# Tuning a minibinder against ribosomal protein uS8

The target is uS8, a protein of the small ribosomal subunit, from a bacterium of the PVC group.

Target sequence: MSLSDPIADLLTRIRNAKSARHRFVVFRPSKVKLAVIKVLQENGFVGECLVNEEKREARLFLKYANGREPVLKGLKRMSSPSARQYVGYLEIPIVYGGMGVAIVSTSKGIRDGKAARRDRLGGELLCVVW

Starting binder, 81 residues: MINMKELKEELKKLFKKYRGNRQSNRLTYDAVKIAKKIANKVSVEEYEKALKEALGFISDDDEWNFKYFKKVFKKIKKEAQ

In silico complex, binder last:
């Protein structure tokens, strides 16, 4: 069902909505999904994320330049349940010279690559975005 | 000064314009333009009242839109200070 790779499912939903120039993405919230989204928000890629706990439904609002061009250009799933990818803090990729971000699951929580590297934390390389 | 009836009618017109295409990112763009024009003239409470009346709460989307645009207006108003 949807338990095989919830992060990949979220990224696909975002990719499809962005391509269709939709206002928001509907998804079922989880701690991991919301943590990934928080990193995206902090780096300016997406807008507000609203959660309805009773319905177990969330809406992530996307950002567009001049109402037309998505701010988030692309997303790539790195680690997967069938082929986990772990990196040391020095191995965290620099995405497009720093214009994009890597998202890493560390012992201290989910971080962008810059924060993880600064804190000398490696972990599972979840995805990269630009 | 503040013309709350004009604000309510402008918001009603906006949501009516996008009734058949509520997913369009243009809805948010147009709503933000309205919010920016009035950010220094209207309190959060006044905006929320006009927004609530304009949405009418006929569909589930109206509740999501109320929460979203209320949050966006608060942010715009803070940035205008």
């Amino acid at each position: 069902m949807s338990l095989s790779d919830p992060i990949a499912d979220l990224l696909t939903r975002i990719r499809n909505a962005k391509s269709a120039r939709h206002r928001f993405v509907v998804f079922r919230p989880s701690k991991v999904k919301l943590a990934v989204i928080k990193v995206l928000q902090e780096n300016g890629f997406v807008g507000e994320c609203l959660v309805n706990e009773e319905k177990r439904e969330a809406r992530l609002f996307l950002k567009y330049a001049n109402g037309r061009e998505p701010v988030l250009k692309g997303l790539k799933r790195m680690s997967s349940p069938s082929a986990r990818q772990y990196v040391g803090y020095l191995e965290i990729p620099i995405v497009y010279g720093g214009m994009g971000v890597a998202i890493v699951s560390t012992s201290k929580g989910i971080r962008d690559g810059k924060a993880a590297r600064r804190d000398r934390l490696g972990g599972e390389l979840l995805c990269v975005v630009w | 000064m503040i013309n709350m009836k004009e604000l309510k009618e402008e918001l009603k017109k906006l949501f009516k314009k996008y009734r058949g295409n509520r997913q369009s990112n243009r809805l948010t763009y147009d709503a933000v333009k309205i919010a920016k024009k009035i950010a220094n003239k209207v309190s959060v409470e006044e905006y929320e009242k006009a927004l609530k009346e304009a949405l009418g709460f006929i569909s589930d989307d109206d509740e999501w839109n109320f929460k979203y645009f209320k949050k966006v207006f608060k942010k715009i108003k803070k940035e205008a200070q």

The site spans several target strands and their neighboring loops. It mixes basic residues (R21, R23, K55, R59, R68) with acidic ones (E48, E57) and hydrophobic or aromatic ones (F24, L50, F61, Y64). The binder meets it with helix 2, the preceding loop and helix 4.

All structures and binding changes here are computational predictions, not laboratory measurements. Each candidate is made from the best design so far, the incumbent, and compared with it.

## 1. Positions 27, 29 and 69

The first candidate changes L to F at position 27, Y to A at position 29 and F to W at position 69. Binder L27 and F69 rest against target R23, while Y29 lies against target N66 and G67.

Predicted binding is greatly reduced. No reliable bound arrangement emerges, so the new contacts are unknown. Crowding around R23 or loss of the tyrosine ring could be responsible.

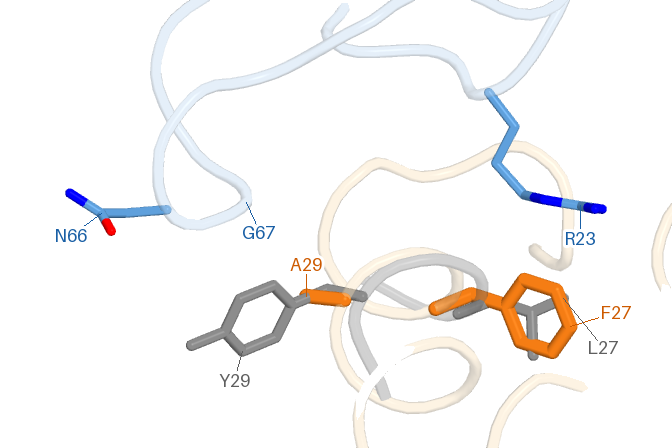
Y to A at position 29 and L to F at position 27, overlaid on the earlier pose near target R23, N66 and G67, with old side chains gray, new ones orange and target residues blue. Dashes in these pictures mark polar contacts in a single prediction; the description keeps to bonds found in a majority of the models.

## 2. Position 47

The mutation is Y to F at position 47, in helix 3, where the tyrosine has no lasting contact with the target.

The candidate is predicted to bind far more weakly. Phenylalanine makes no lasting contact either, so the interface does not explain the result.

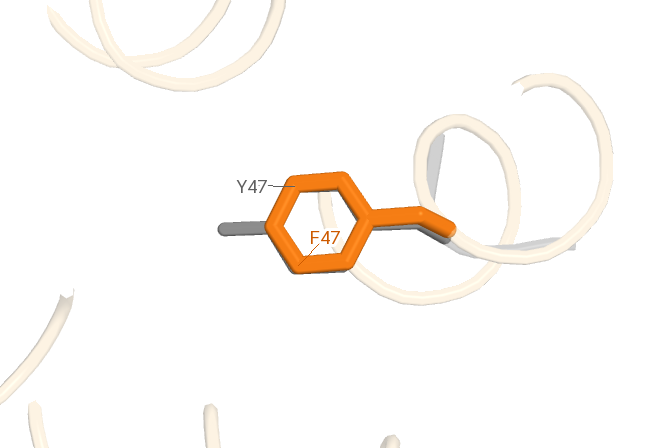
Y to F at position 47, with no target residue near enough to show.

## 3. Position 25

Next comes N to Y at position 25, in helix 2. The asparagine touches target Y64 and hydrogen-bonds to the target backbone at R21 and G67.

This mutation is expected to hurt. Tyrosine keeps those interactions and adds packing against target R21, G67 and R68. Its bulk may fit awkwardly between these loops despite the extra contact.

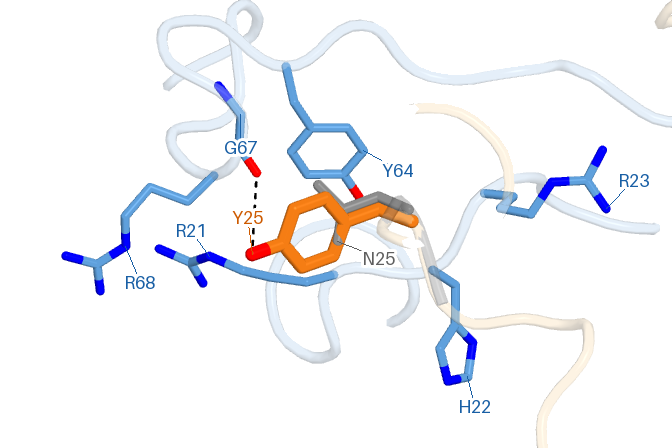
N to Y at position 25, near target R21, Y64, G67 and R68.

## 4. Position 61

Changing D to Y at position 61 replaces a helix 4 residue that forms a salt bridge with target R59.

The candidate is predicted to bind much worse, and it cannot be placed reliably on the target. A neutral ring cannot supply the charge pairing, which may help anchor this helix.

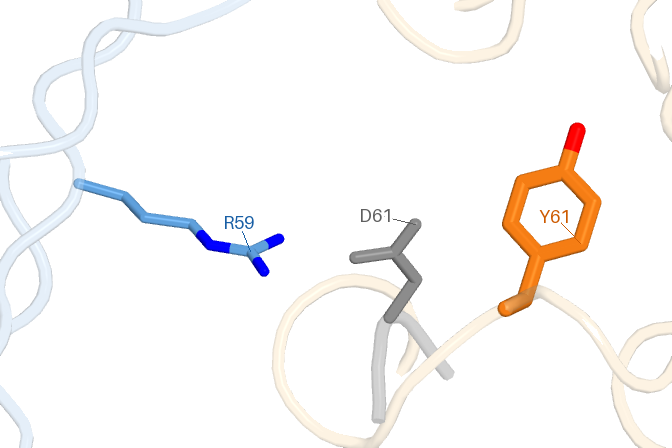
D to Y at position 61, beside target R59.

## 5. Position 27

Here the mutation is L to E at position 27, where leucine leans on target R23.

Predicted binding falls sharply. Glutamate keeps the packing and adds a salt bridge to R23, while binder R22 loses its backbone hydrogen bond to that residue. The new charge pair may not repay the cost of partly removing a carboxylate from water.

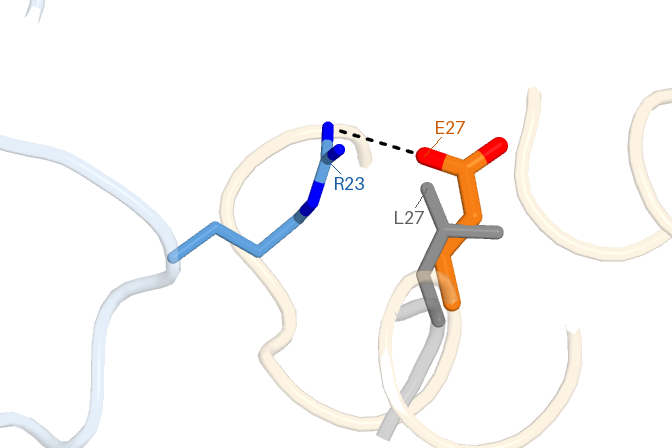
L to E at position 27, beside target R23.

## 6. Position 28

This candidate changes T to D at position 28. The threonine hydrogen-bonds to target R23.

It is predicted to bind far more tightly and becomes the incumbent. Aspartate lies against R23 and forms a salt bridge with it. Binder R26 gains a hydrogen bond to the backbone of target G67, while binder R22 loses its bond to R23. Position 28 probably presents a negative charge to the arginine in a better geometry than position 27 does.

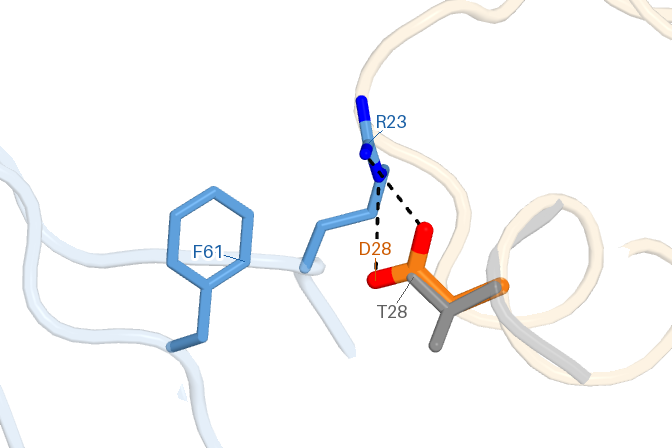
T to D at position 28, near target R23 and F61.

## 7. Position 25

The mutation is N to P at position 25. In the incumbent, asparagine touches target R21 and Y64 and hydrogen-bonds to the backbones of R21 and G67.

Predicted binding is essentially unchanged, and the incumbent stays. Proline, which has no amide hydrogen to donate, gives up those bonds but sits against R21, Y64 and G67. Binder R26 loses its bond to G67, while binder R22 and Q23 gain bonds to target R23, perhaps balancing the losses.

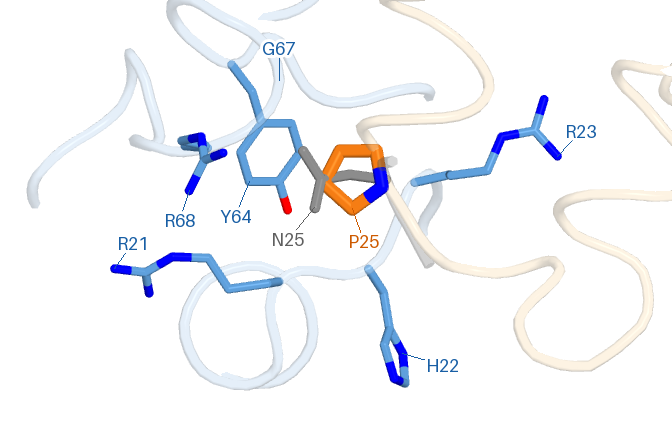
N to P at position 25, near target R21, Y64 and G67.

## 8. Positions 24, 26 and 80

This candidate combines S to N at position 24, R to D at position 26 and A to E at position 80. Binder S24 grazes target R21 and R23, and A80 has no stable contact. Binder R26 hydrogen-bonds to the target backbone at N66 and G67, near the similarly charged R68.

Predicted binding stays about level, so none is kept. N24 only brushes R23, and D26 and E80 make no lasting contact. Hydrogen bonds shift around the binder loop, and binder K71 loses its salt bridge to target E48. Relief of repulsion from R68 may offset the losses.

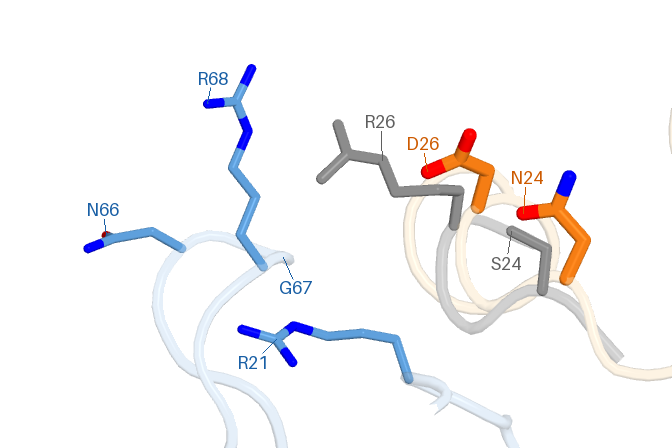
R to D at position 26 and S to N at position 24, near target R21, N66, G67 and R68.

## 9. Position 68

The change is Y to F at position 68, whose ring lies against target E48 and F61.

The mutation is expected to make little difference and is not retained. Phenylalanine keeps the same contacts, suggesting that the hydroxyl contributes little.

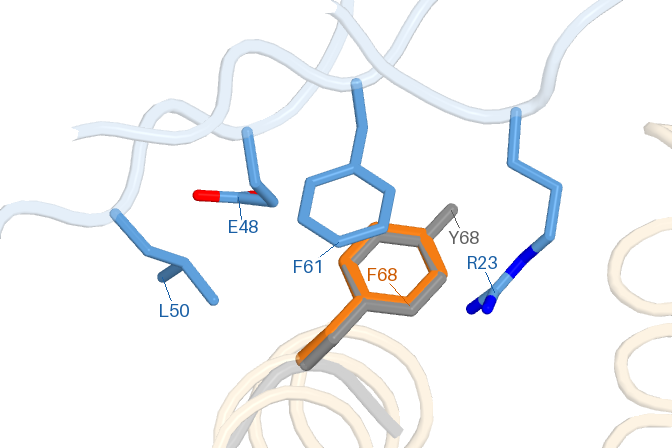
Y to F at position 68, near target E48, L50 and F61.

## 10. Positions 22, 25 and 58

The mutations are R to P at position 22, N to P at position 25 and I to K at position 58. Binder R22 only grazes target R23, and I58 has no stable contact. Binder N25 touches target R21 and Y64 and bonds to the backbones of R21 and G67.

Predicted binding is improved, making this the new incumbent. The P22 backbone hydrogen-bonds to R23, P25 nestles against R21, Y64 and G67, and K58 stays out of the interface. Binder Q23 gains a bond to the R23 backbone, and binder R26 trades its G67 bond for packing against target R68. The prolines may stiffen this stretch in a useful shape, but P25 alone is neutral in candidate 7, and no single mutation can be credited.

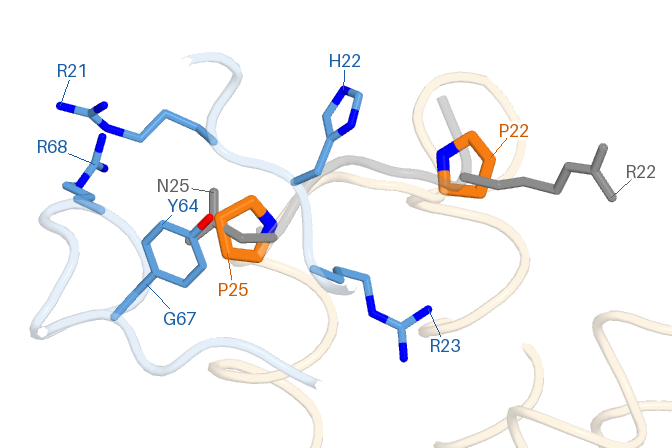
N to P at position 25 and R to P at position 22, near target R21, R23, Y64 and G67.

## 11. Positions 23, 28 and 61

This candidate changes Q to E at position 23, D to S at position 28 and D to E at position 61. Binder Q23 touches target H22 and F24 and bonds to the R23 backbone. The aspartates pair with target R23 and R59, respectively.

The combination is expected to hurt badly. E23 keeps its packing and adds a hydrogen bond to H22, and E61 still pairs with R59, but S28 offers R23 only a hydrogen bond. Losing that salt bridge is a plausible cause, though the other mutations may contribute.

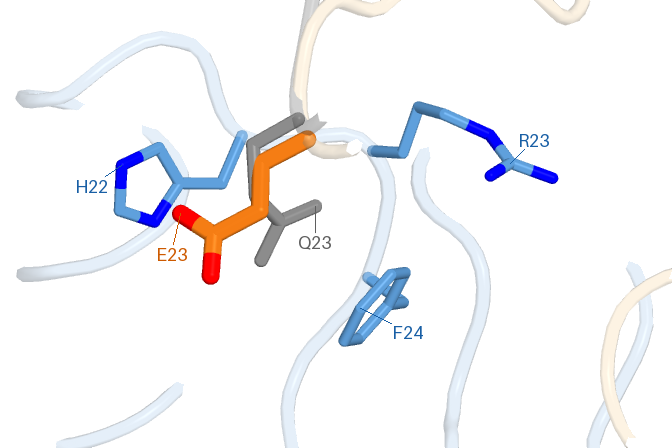
Q to E at position 23, near target H22, R23 and F24.

## 12. Positions 22, 28 and 61

Next are P to E at position 22, D to G at position 28 and D to A at position 61. The proline's backbone bonds to target R23, and the aspartates form salt bridges with target R23 and R59.

The candidate is predicted to bind much more weakly. E22 preserves the backbone bond, but G28 scarcely reaches R23 and A61 loses contact. The missing charge pairs probably matter, and glycine may also loosen helix 2.

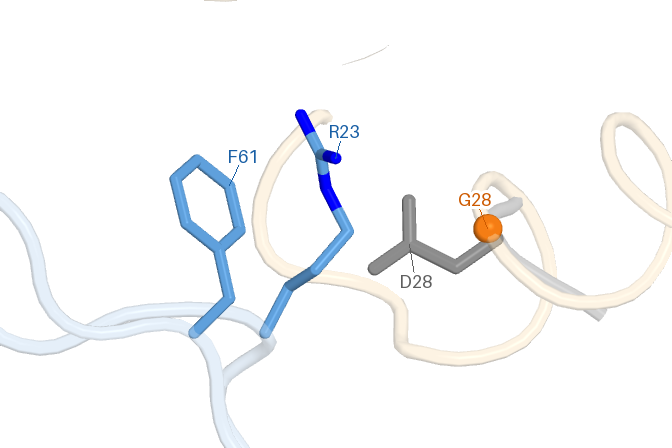
D to G at position 28, near target R23 and F61.

## 13. Positions 61, 65 and 69

Helix 4 receives D to R at position 61, N to D at position 65 and F to V at position 69. Binder D61 pairs with target R59, while N65 hydrogen-bonds to target R23 and F69 just brushes it.

Predicted binding is strongly reduced. D65 gains a salt bridge to R23, but R61 and V69 make no lasting contact, and binder W64 loses touch with target A58. A positive charge in place of R59's acidic partner is a likely contributor.

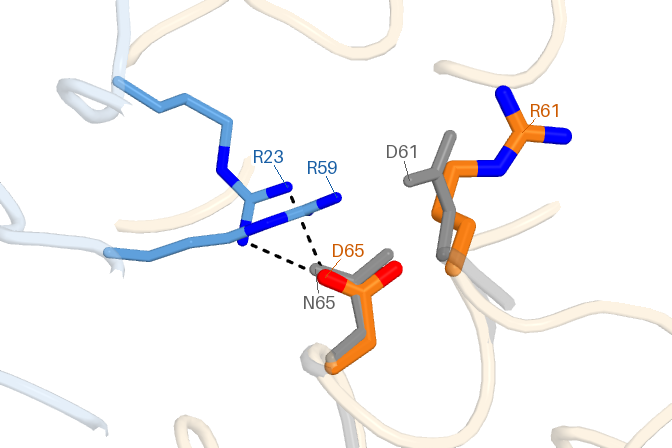
N to D at position 65 and D to R at position 61, near target R23 and R59.

## 14. Positions 23, 64 and 65

The candidate carries Q to I at position 23, W to L at position 64 and N to E at position 65. Binder Q23 touches target H22 and F24, and both it and N65 hydrogen-bond to target R23. Binder W64 spreads across target L50, N52, E57, A58 and R59.

It is predicted to bind far worse. I23 keeps most of glutamine's contacts and E65 forms a salt bridge with R23, but L64 reaches only R59. Losing the broad tryptophan ring may be the main cost, although it is not tested alone.

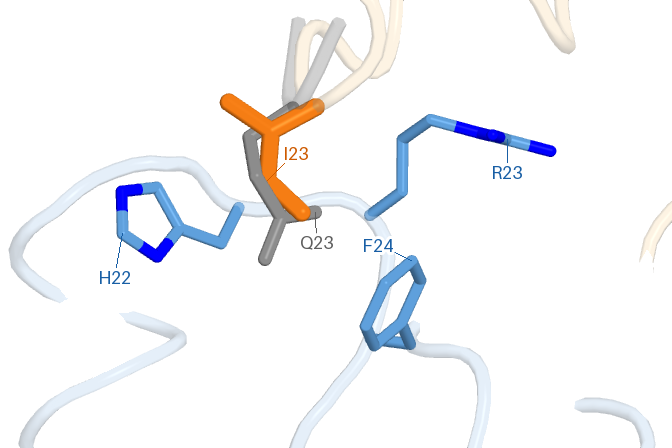
Q to I at position 23, near target H22, R23 and F24.

## 15. Positions 26, 27 and 28

Helix 2 receives R to M at position 26, L to M at position 27 and D to L at position 28. Binder R26 contacts target N66, G67 and R68. L27 and D28 both lie against target R23, with D28 forming a salt bridge.

Predicted binding drops steeply. M26 touches only G67, M27 still meets R23, and L28 has no stable contact. The result fits a need for aspartate at position 28, without clearing the methionines.

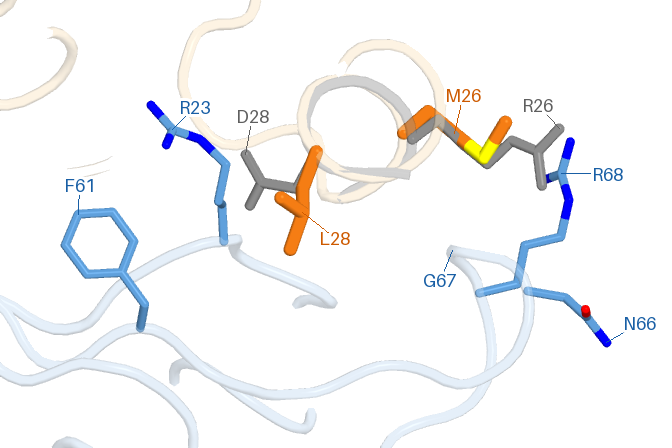
R to M at position 26 and D to L at position 28, near target R23, N66, G67 and R68.

## 16. Position 29

The mutation is Y to R at position 29, where tyrosine rests against target N66 and G67.

Predicted binding is about the same, and the incumbent stays. Arginine keeps the packing and bonds to the N66 backbone, but binder R26 loses its own bond there. That exchange, with possible repulsion from nearby target R68, may leave no net gain.

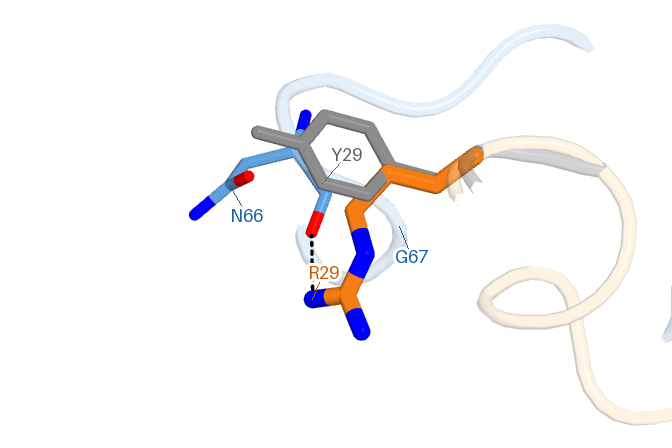
Y to R at position 29, beside target N66 and G67.

## The resulting design and its lessons

The best design is candidate 10, which is predicted to bind far more tightly than the start. It carries R to P at position 22, N to P at position 25, T to D at position 28 and I to K at position 58.

Final sequence: MINMKELKEELKKLFKKYRGNPQSPRLDYDAVKIAKKIANKVSVEEYEKALKEALGFKSDDDEWNFKYFKKVFKKIKKEAQ

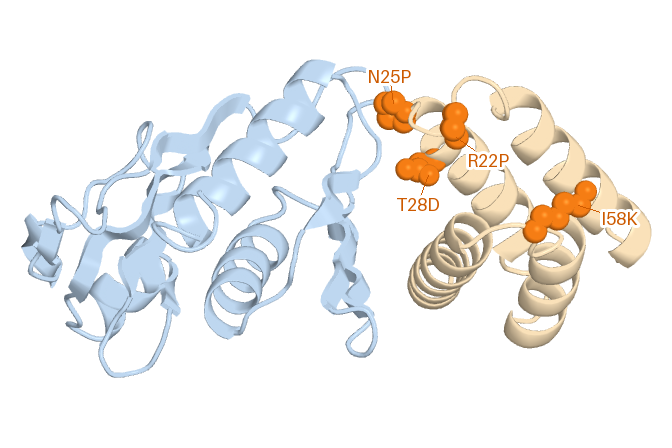
The final complex, with the target pale blue, the binder pale orange and side chains that differ from the start as orange spheres.

The predictions favor precisely placed acids: aspartate at binder position 28 for target R23, and aspartate at position 61 for target R59. Single mutations support both. They also appear to favor a broad aromatic at position 64 across the target strands and leucine at position 27 against R23. At position 68, tyrosine and phenylalanine serve about equally, as do tyrosine and arginine at position 29.

Beside the target loops, the favored design has prolines at positions 22 and 25, with binder Q23 hydrogen-bonding to the target backbone. Further modelled salt bridges join binder D60 to target K55, and binder K71 and K75 to target E48, though these positions are untested.

The predictions argue against tyrosine at position 25, glutamate at position 27 and giving up either key aspartate. They also disfavor phenylalanine at position 47, away from the interface. An added contact or salt bridge does not by itself ensure better predicted binding: its placement, and what it replaces, appear to matter as much.